# Antibody substitutions against a YdhG-like protein

A tryptophan on a loop, in the company of several tyrosines and lysines, was the most distinctive residue of the site studied here. The target was a YdhG-like domain-containing protein from Micrococcaceae, possibly a single domain of it, and the binder was an antibody Fv. All structures and binding effects were computed rather than measured, so they may be mistaken.

Target sequence: MDQGLVLLEEIRALPTPLEESIKWRNPYFDYNGAVVKWYVAKAWLNVYFYKGYLLEDSEGLFEQTDDLRIRTVKITQARPLDRVSFAALLDAAVQLNTPGG

Starting design: VH: DVQLQESGPSLVKPSQTLSLTCSVTGDSVTSNLWSWIRKFPGNRLEYMGYVYQEGMIEYNPSLKSRISITRDTSKNQYYLDLNSVTTEDTATYYCANDSTGYWGQGTLVTVSA VL: DIVLTQSPATLSVTPGNSVSLSCRASQSSKYPVHWYQQKSHESPRLLIKYSSERVSGIPSRFRGRGRGTRFRLSINSVETEDFGMYFCQQFYDDYATFGGGTKLEIK

Co-folded model of the target and the binder:
């Protein structure tokens, strides 16, 4: 079983108003614009936050990077998804695209 | 220190494909954002597209039908293919890691009959 | 589409004087602006990220400010090595754009 696909189903189950689309053979989640994209590998998943630089990463989910905009959460069997922290981060990302907020 | 160097033809005929190579040293093409940017006569810059980390690719919508960015991780190189060129594609082409501010020296490509 | 308009197109200055370069976005957004310098016969160099944060090694005479649609790059006491082109850049969602540039030249 591909662990990336299992994690993708967990993201799809989160109570957020995400709209999913396919771009460049990879799924995107949108809400009033781009929110996240991911790259599904055999044994891991990267979740790319388009506006990650604007997010507060209190629990240290983001990989270290010098990128000006994009932040990455890498999920592996050795570094499993912290569902509570990830859901909070994803909700914050959705809120960045919410009018007025 | 990261270094980038563009290579490829300096002259391409209209309707052909412009193909450029960026050779990267000091970092992996799988670990950051690697972009193609061109400067037209008159000093206008155009962001063409990028590949990020394991293969996230985004293109400038104005070029989307003609552009392809690919890479070869064993050579630590990434590539630009721009199809169906015209004289309006004459420019200096840069490869860049614009997240960290490293750019190649640029290569002038002239599109002429 | 977001268009970045830089003004003036050319700015002539005597070394030691101070200048301010303008970058205006066609739409207000939460996205910052980044500033690049390109000296003659050199590659572009990132000076300022996130509208106001100097990249390591950039002299303090370079200062960026702005938000929304109006952004500025100030250079206090211009030095001879500062002459060249200056570009603003903005990333948003899935692509990016550059301003038309300001050429800083000796008066």
């Amino acid at each position: 079983m591909d662990q990336g696909l299992v994690l993708l189903e967990e993201i799809r189950a989160l109570p957020t108003p995400l709209e999913e689309s396919i771009k460049w053979r990879n799924p995107y989640f949108d809400y009033n614009g781009a929110v996240v994209k991911w790259y599904v590998a055999k044994a891991w998943l990267n979740v790319y936050f388009y506006k990650g630089y604007l997010l507060e990463d209190s629990e240290g989910l983001f990989e270290q990077t010098d990128d000006l905009r994009i932040r990455t959460v890498k999920i592996t069997q050795a570094r499993p998804l912290d569902r509570v922290s990830f859901a909070a981060l994803l909700d914050a990302a959705v809120q960045l695209n919410t009018p007025g907020g | 220190d990261v270094q980038l160097q563009e290579s490829g033809p300096s002259l391409v005929k209209p309707s052909q494909t412009l193909s450029l190579t960026c050779s990267v040293t000091g970092d992996s093409v799988t670990s950051n954002l690697w972009s193609w940017i061109r400067k037209f006569p008159g000093n206008r810059l155009e962001y063409m597209g990028y590949v990020y980390q394991e293969g996230m690719i985004e293109y400038n919508p104005s070029l989307k039908s003609r552009i392809s960015i690919t890479r070869d991780t064993s050579k630590n190189q990434y590539y630009l293919d721009l199809n169906s060129v015209t004289t309006e594609d004459t420019a200096t082409y840069y490869c860049a890691n614009d997240s960290t501010g490293y750019w190649g020296q640029g290569t002038l490509v002239t599109v002429s009959a | 589409d977001i268009v970045l308009t830089q003004s003036p197109a050319t700015l002539s200055v005597t070394p030691g004087n101070s200048v301010s370069l303008s970058c205006r976005a066609s739409q207000s957004s939460k996205y910052p602006v980044h500033w690049y310098q390109q000296k003659s016969h050199e590659s572009p160099r990132l000076l300022i990220k996130y509208s106001s944060e100097r990249v390591s090694g950039i002299p303090s005479r370079f200062r960026g400010r702005g938000r929304g649609t109006r952004f500025r790059l100030s250079i206090n006491s211009v030095e001879t090595e500062d002459f060249g082109m200056y570009f603003c850049q903005q990333f948003y969602d899935d692509y990016a754009t550059f301003g038309g540039g300001t050429k800083l030249e000796i008066k």

HC and LC mark the binder's heavy and light chains, with residues numbered sequentially along each chain. In the starting model, CDR-H2 lay across target strands bearing Lys37, Asn46 and Tyr48 and reached the loop tryptophan, Trp24. The LC gathered around target Tyr53, Leu68 and Arg69.

## 1. LC Y31W, Y50H and F91W

The first trial exchanged an aromatic residue in each LC CDR. LC Tyr31 had rested on target Lys51, and LC Phe91 on Leu68 and Arg69. LC Tyr50 had touched target Tyr53 and Leu68, hydrogen-bonding to Arg71 and the backbone of Asp67 and Leu68.

The result was a large predicted gain, and this design became the current lead. LC Trp31 spanned target Lys51 and Leu54, while LC Lys30 also reached Leu54. LC His50 retained the packing and the Leu68 backbone bond, and LC Trp91 lay against target Arg69. Broader rings against long basic side chains may have outweighed the lost hydrogen bonds, though no substitution could be credited alone.

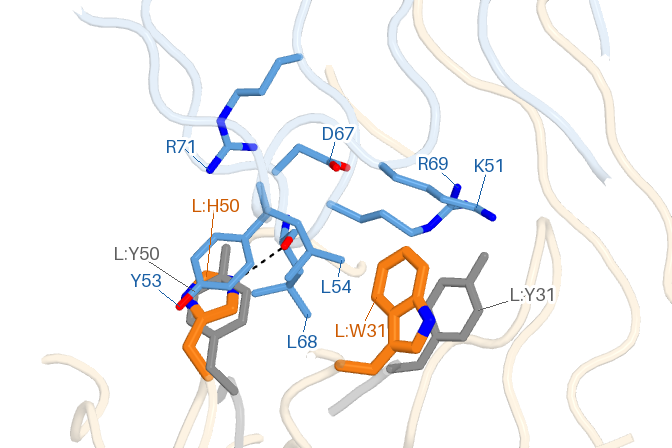
LC Y50H and Y31W near target Lys51, Tyr53, Leu54 and Leu68, with old side chains gray, new ones orange and target residues blue. Dashes in these pictures mark polar contacts in a single prediction; the text follows the consensus of the predictions, so the two can differ.

## 2. HC L33F and I57T

HC Leu33, in CDR-H1, had grazed target Asp67 and Ile70, while HC Ile57, in CDR-H2, had no lasting contact. Predicted binding was much weaker, and the complex could not be modelled reliably. Crowding by the phenyl ring was one possible cause.

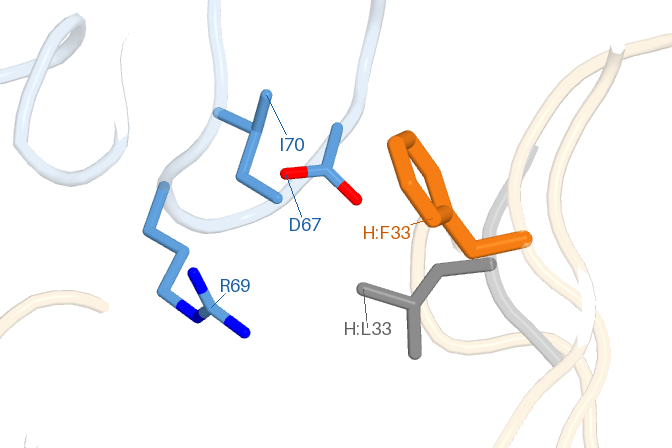
HC L33F with target Asp67, Arg69 and Ile70.

## 3. HC I57V and E58S

Of these CDR-H2 neighbours, only HC Glu58 had steadily engaged the target, touching and hydrogen-bonding to Tyr50. Shortening both brought a predicted loss. The HC Val57 backbone bonded to target Asn26, but HC Ser58 held no steady contact and HC Met56 left target Tyr50. Removing the carboxylate from beside that tyrosine was a likely cost.

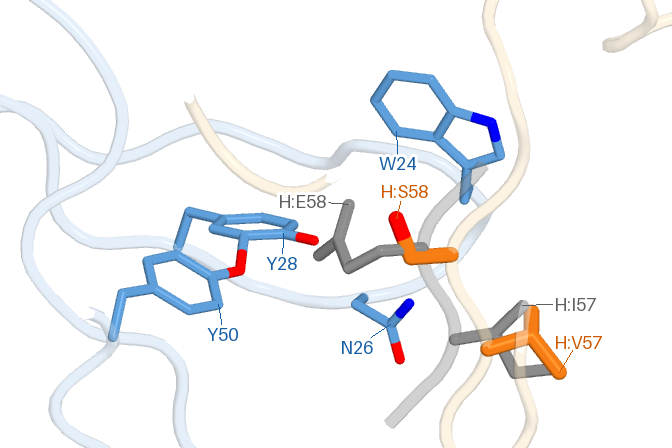
HC E58S and I57V with target Trp24, Asn26, Tyr28 and Tyr50.

## 4. HC E58D and LC K30N

HC Glu58 had bonded to target Tyr50, and LC Lys30, in CDR-L1, had leaned on target Leu54. The pair was predicted to be advantageous and was carried forward.

HC Asp58 kept the Tyr50 bond and added a salt bridge to target Lys37, which the HC Ile57 backbone also engaged. LC Asn30 bonded to the backbone of target Leu96. Nearby, HC Gln53 bonded to target Thr72 and HC Glu54 paired with Lys74. The shorter acid may have seated CDR-H2 better, but its share of the gain was not isolated.

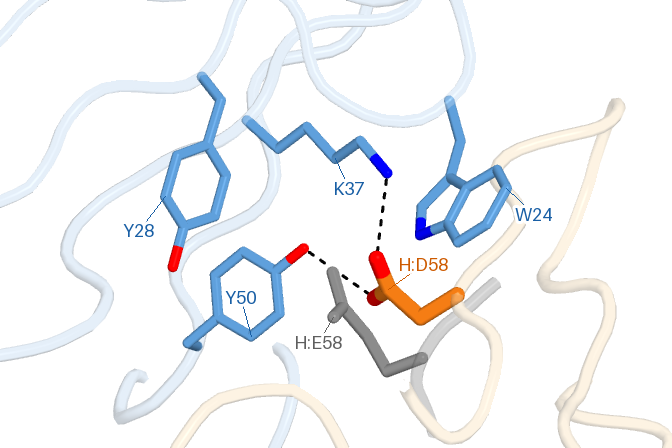
HC E58D with target Trp24, Tyr28, Lys37 and Tyr50.

## 5. HC Y52N, HC S99V and LC N30R

HC Tyr52 had lain against target Tyr48, Asp67 and Ile70, bonding to the Ile70 backbone. HC Ser99, in CDR-H3, had bonded to the backbone of target Asp66, and LC Asn30 to that of Leu96. A large predicted loss followed, with no dependable structure. Giving up a well-packed ring and several backbone partners at once was probably too costly.

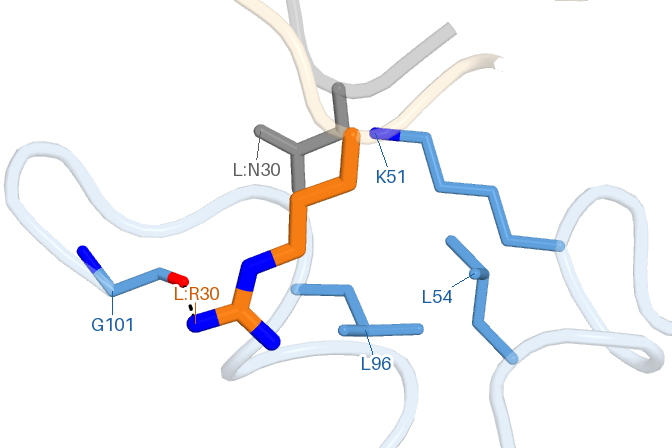
LC N30R with target Lys51, Leu54, Leu96 and Gly101.

## 6. LC D94F

LC Asp94, in CDR-L3, had formed a salt bridge with target Lys23 and touched Tyr50. Predicted binding was stronger with phenylalanine, which joined the current lead.

The ring nestled against target Lys23, Trp24, Tyr28 and Tyr50, and LC Trp31 gained contact with target Gly33 and Ala34. This largely aromatic patch apparently rewarded nonpolar burial more than a charge pair, whose value is often small when water competes for it.

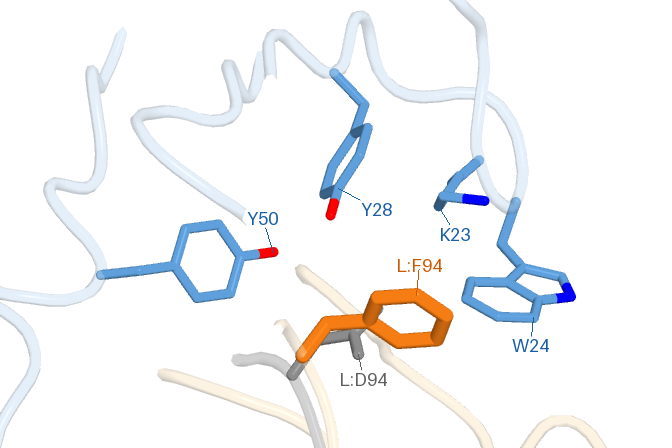
LC D94F with target Lys23, Trp24, Tyr28 and Tyr50.

## 7. HC D58F

HC Asp58 had touched target Trp24 and Tyr50, hydrogen-bonding to the latter and pairing with Lys37. Phenylalanine was predicted to be very damaging, and no reliable binding arrangement emerged. Despite the aromatic neighbours, this position seemed to need polar bonds that a phenyl ring cannot make.

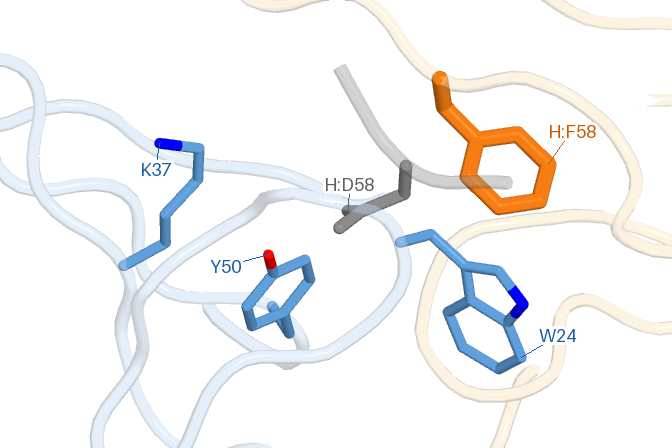
HC D58F with target Trp24, Lys37 and Tyr50.

## 8. HC Y50W

HC Tyr50, at the start of CDR-H2, had rested on target Ile70. With tryptophan, predicted binding was far weaker and the binder's placement was uncertain. The indole may have fitted poorly where the phenol had sat.

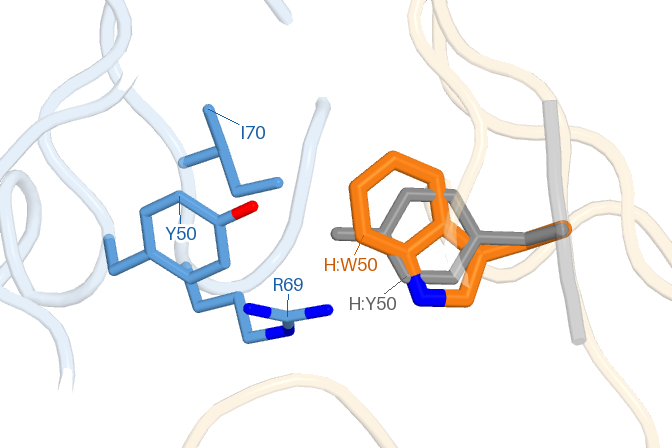
HC Y50W with target Tyr50, Arg69 and Ile70.

## 9. HC D58V

Valine replaced HC Asp58, the partner of target Lys37, Tyr50 and Trp24. The predicted loss was large, leaving no trustworthy model of the complex. Since valine is close to aspartate in size, the missing carboxylate was a likelier cause than bulk.

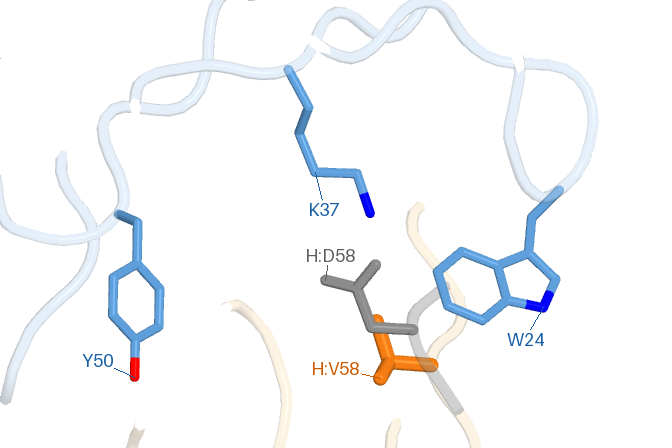
HC D58V with target Trp24, Lys37 and Tyr50.

## 10. HC L33F

HC Leu33, which had only brushed target Asp67, Arg69 and Ile70, was changed alone. The substitution was predicted to be severely damaging.

HC Phe33 pressed against target Tyr48, Asp67 and Ile70, but neighbouring HC Asn32 lost its hydrogen bonds to target Thr65 and the Asp67 backbone. HC Tyr52 also left Asp67. The ring appeared to gain its own contacts by displacing more useful ones.

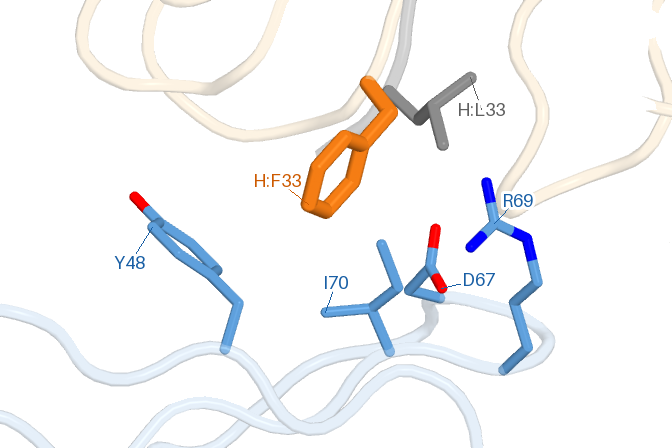
HC L33F with target Tyr48, Asp67, Arg69 and Ile70.

## 11. HC Y50F

This trial removed only the hydroxyl of HC Tyr50, a residue in contact with target Ile70. Predicted binding became much weaker, and no credible complex was obtained. That contact did not explain the result. HC Tyr50 had hydrogen-bonded to target Arg69 in the starting model, suggesting a role for the hydroxyl, which tryptophan also lacked.

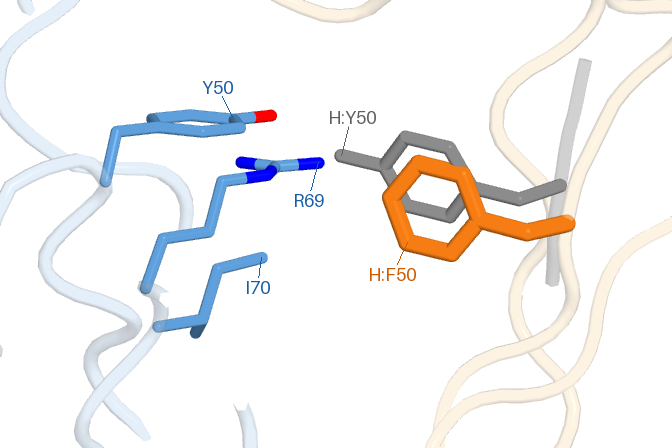
HC Y50F with target Tyr50, Arg69 and Ile70.

## 12. HC E54Y and Y59G

In CDR-H2, HC Glu54 had touched target Trp44, bonded to Asn46 and paired with Lys74, while HC Tyr59 had lain against target Trp24. Together the substitutions gave a large predicted loss.

HC Tyr54 met target Tyr39 and Trp44, its backbone bonding to Tyr39, but the acid's polar links were gone. HC Gly59 scarcely reached Trp24. Either the lost charge pair or the lost aromatic cover could have been responsible.

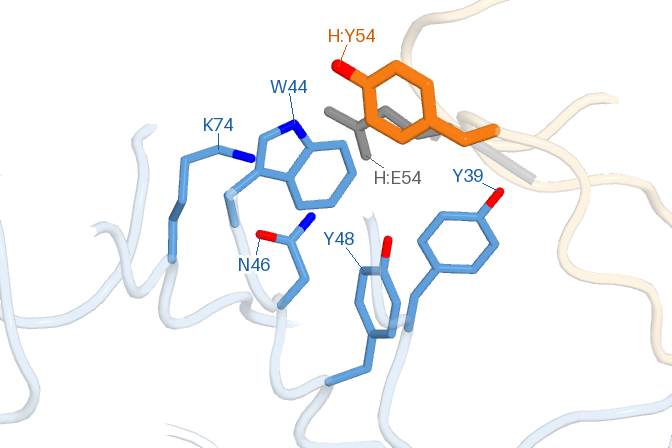
HC E54Y with target Tyr39, Trp44, Asn46 and Lys74.

## 13. HC Y52F, HC I57P and LC D93F

HC Tyr52 had hydrogen-bonded to the target Ile70 backbone, and the HC Ile57 backbone to target Lys37. LC Asp93, in CDR-L3, had bonded to target Tyr28 and the Ala34 backbone. The combination was predicted to be highly damaging.

All those bonds disappeared. HC Phe52 still touched target Tyr48 and Ile70, HC Pro57 met Trp24, and LC Phe93 met target Asn32 and Gly33. Nonpolar contact seemed a poor replacement for this polar network.

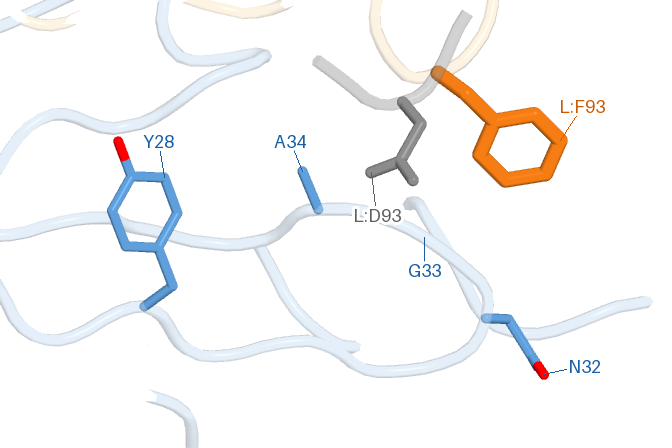
LC D93F with target Tyr28, Asn32, Gly33 and Ala34.

## 14. HC I57S and LC W31N

HC Ile57 had engaged target Lys37 through its backbone, and LC Trp31 had covered target Gly33, Ala34, Tyr50 and Lys51. Predicted binding was far weaker. HC Ser57 merely skimmed target Tyr28, and LC Asn31 made only faint contact with Lys51, Tyr53 and Leu54. Losing the broad indole surface probably contributed, as the lost Lys37 bond may have.

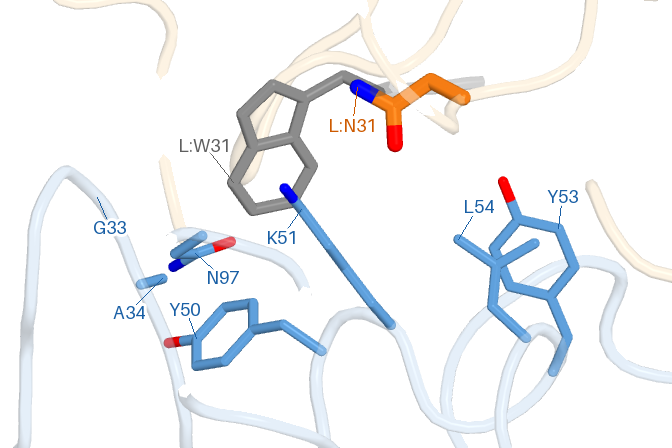
LC W31N with target Gly33, Ala34, Tyr50, Lys51, Tyr53 and Leu54.

## 15. HC Y50W, LC H50L and LC W91Q

HC Tyr50 had contacted target Ile70, LC His50 had held Tyr53 and Leu68, and LC Trp91 had lain on Arg69. The trial ended in a large predicted loss without a reliable structure. HC Y50W had done likewise alone, so little could be inferred about the LC substitutions.

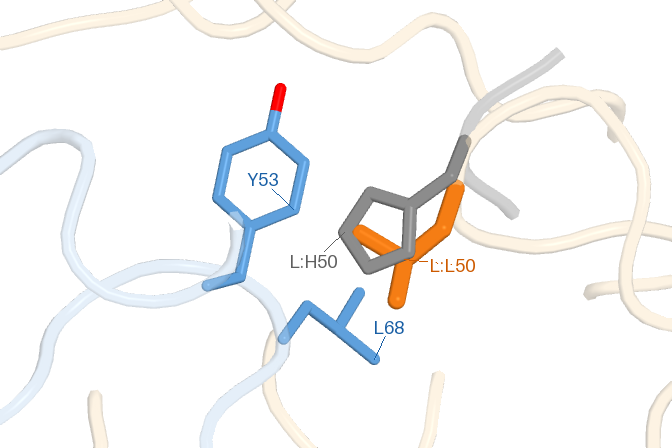
LC H50L with target Tyr53 and Leu68.

## 16. HC N32G and LC H50Y

HC Asn32, in CDR-H1, had touched target Asp66 and bonded to Thr65 and the Asp67 backbone. LC His50 had touched target Tyr53 and Leu68, bonding to the latter's backbone. The pair was predicted to be tolerated, with essentially no change, and the current lead was kept.

LC Tyr50 reproduced the histidine's contacts. HC Gly32 had no steady partner, but HC Ser99 gained a bond to target Asp67, possibly compensating. This suggested that the lost HC Asn32 bonds were not the whole explanation for trial 10.

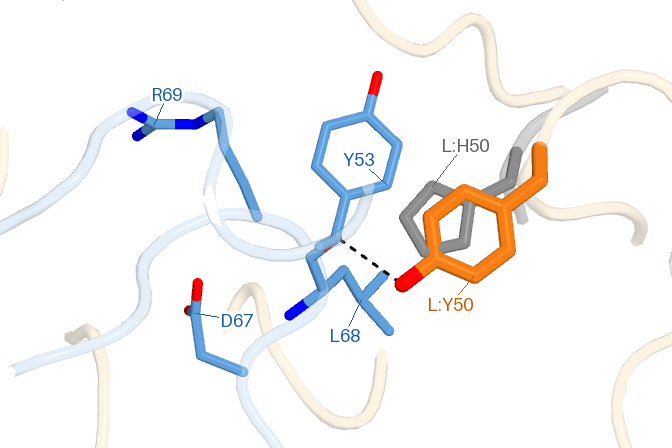
LC H50Y with target Tyr53, Asp67, Leu68 and Arg69.

## 17. HC D58L and LC W31E

HC Asp58 had bonded to target Lys37 and Tyr50, and LC Trp31 had spread over target Gly33, Ala34, Tyr50 and Lys51. Predicted binding was much weaker, and the binder could not be placed with confidence. The result fitted the other nonpolar replacements of HC Asp58, though removing the indole may also have mattered.

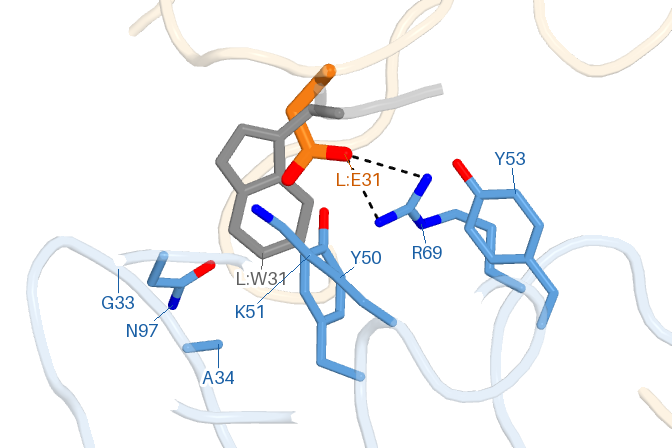
LC W31E with target Gly33, Ala34, Tyr50, Lys51 and Arg69.

## The final design

The best design came from trial 6 and showed a large predicted gain over the start, with a confidently modelled interface. It carried HC E58D and LC K30N, Y31W, Y50H, F91W and D94F.

Final sequence: VH: DVQLQESGPSLVKPSQTLSLTCSVTGDSVTSNLWSWIRKFPGNRLEYMGYVYQEGMIDYNPSLKSRISITRDTSKNQYYLDLNSVTTEDTATYYCANDSTGYWGQGTLVTVSA VL: DIVLTQSPATLSVTPGNSVSLSCRASQSSNWPVHWYQQKSHESPRLLIKHSSERVSGIPSRFRGRGRGTRFRLSINSVETEDFGMYFCQQWYDFYATFGGGTKLEIK

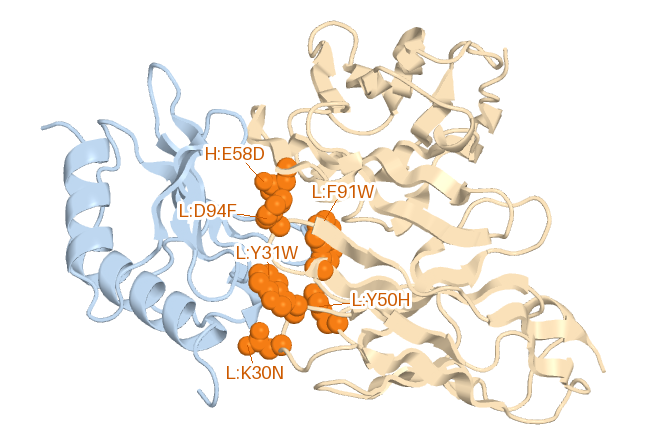
The whole final complex, with the target pale blue, the binder pale orange and side chains that differ from the start as orange spheres.

## What the target wanted from a binder

The predictions favored a CDR-H2 that combined acids with tyrosines. The clearest preference was an acid at HC 58, with aspartate reaching both target Lys37 and Tyr50. HC 50 needed tyrosine rather than phenylalanine or tryptophan. Combined substitutions gave less direct support for keeping HC Tyr52 on target Ile70, HC Glu54 by Lys74 and HC Tyr59 on Trp24.

On the LC, they favored aromatic cover, most clearly Phe94 against target Trp24, Tyr28 and Tyr50. LC Trp31 over target Lys51, LC Trp91 on Arg69 and the hydrogen-bonding LC Asn30 and Asp93 also belonged to the best interface, although none was tested alone. At LC 50, histidine and tyrosine both appeared to suit target Tyr53 and Leu68.

The changes to avoid, by these predictions, were nonpolar residues at HC 58, phenylalanine at HC 33, and probably smaller polar residues at LC 31. Trading an acid for a ring was favored at LC 94, but disfavored in every trial where the acid had also made hydrogen bonds to the target.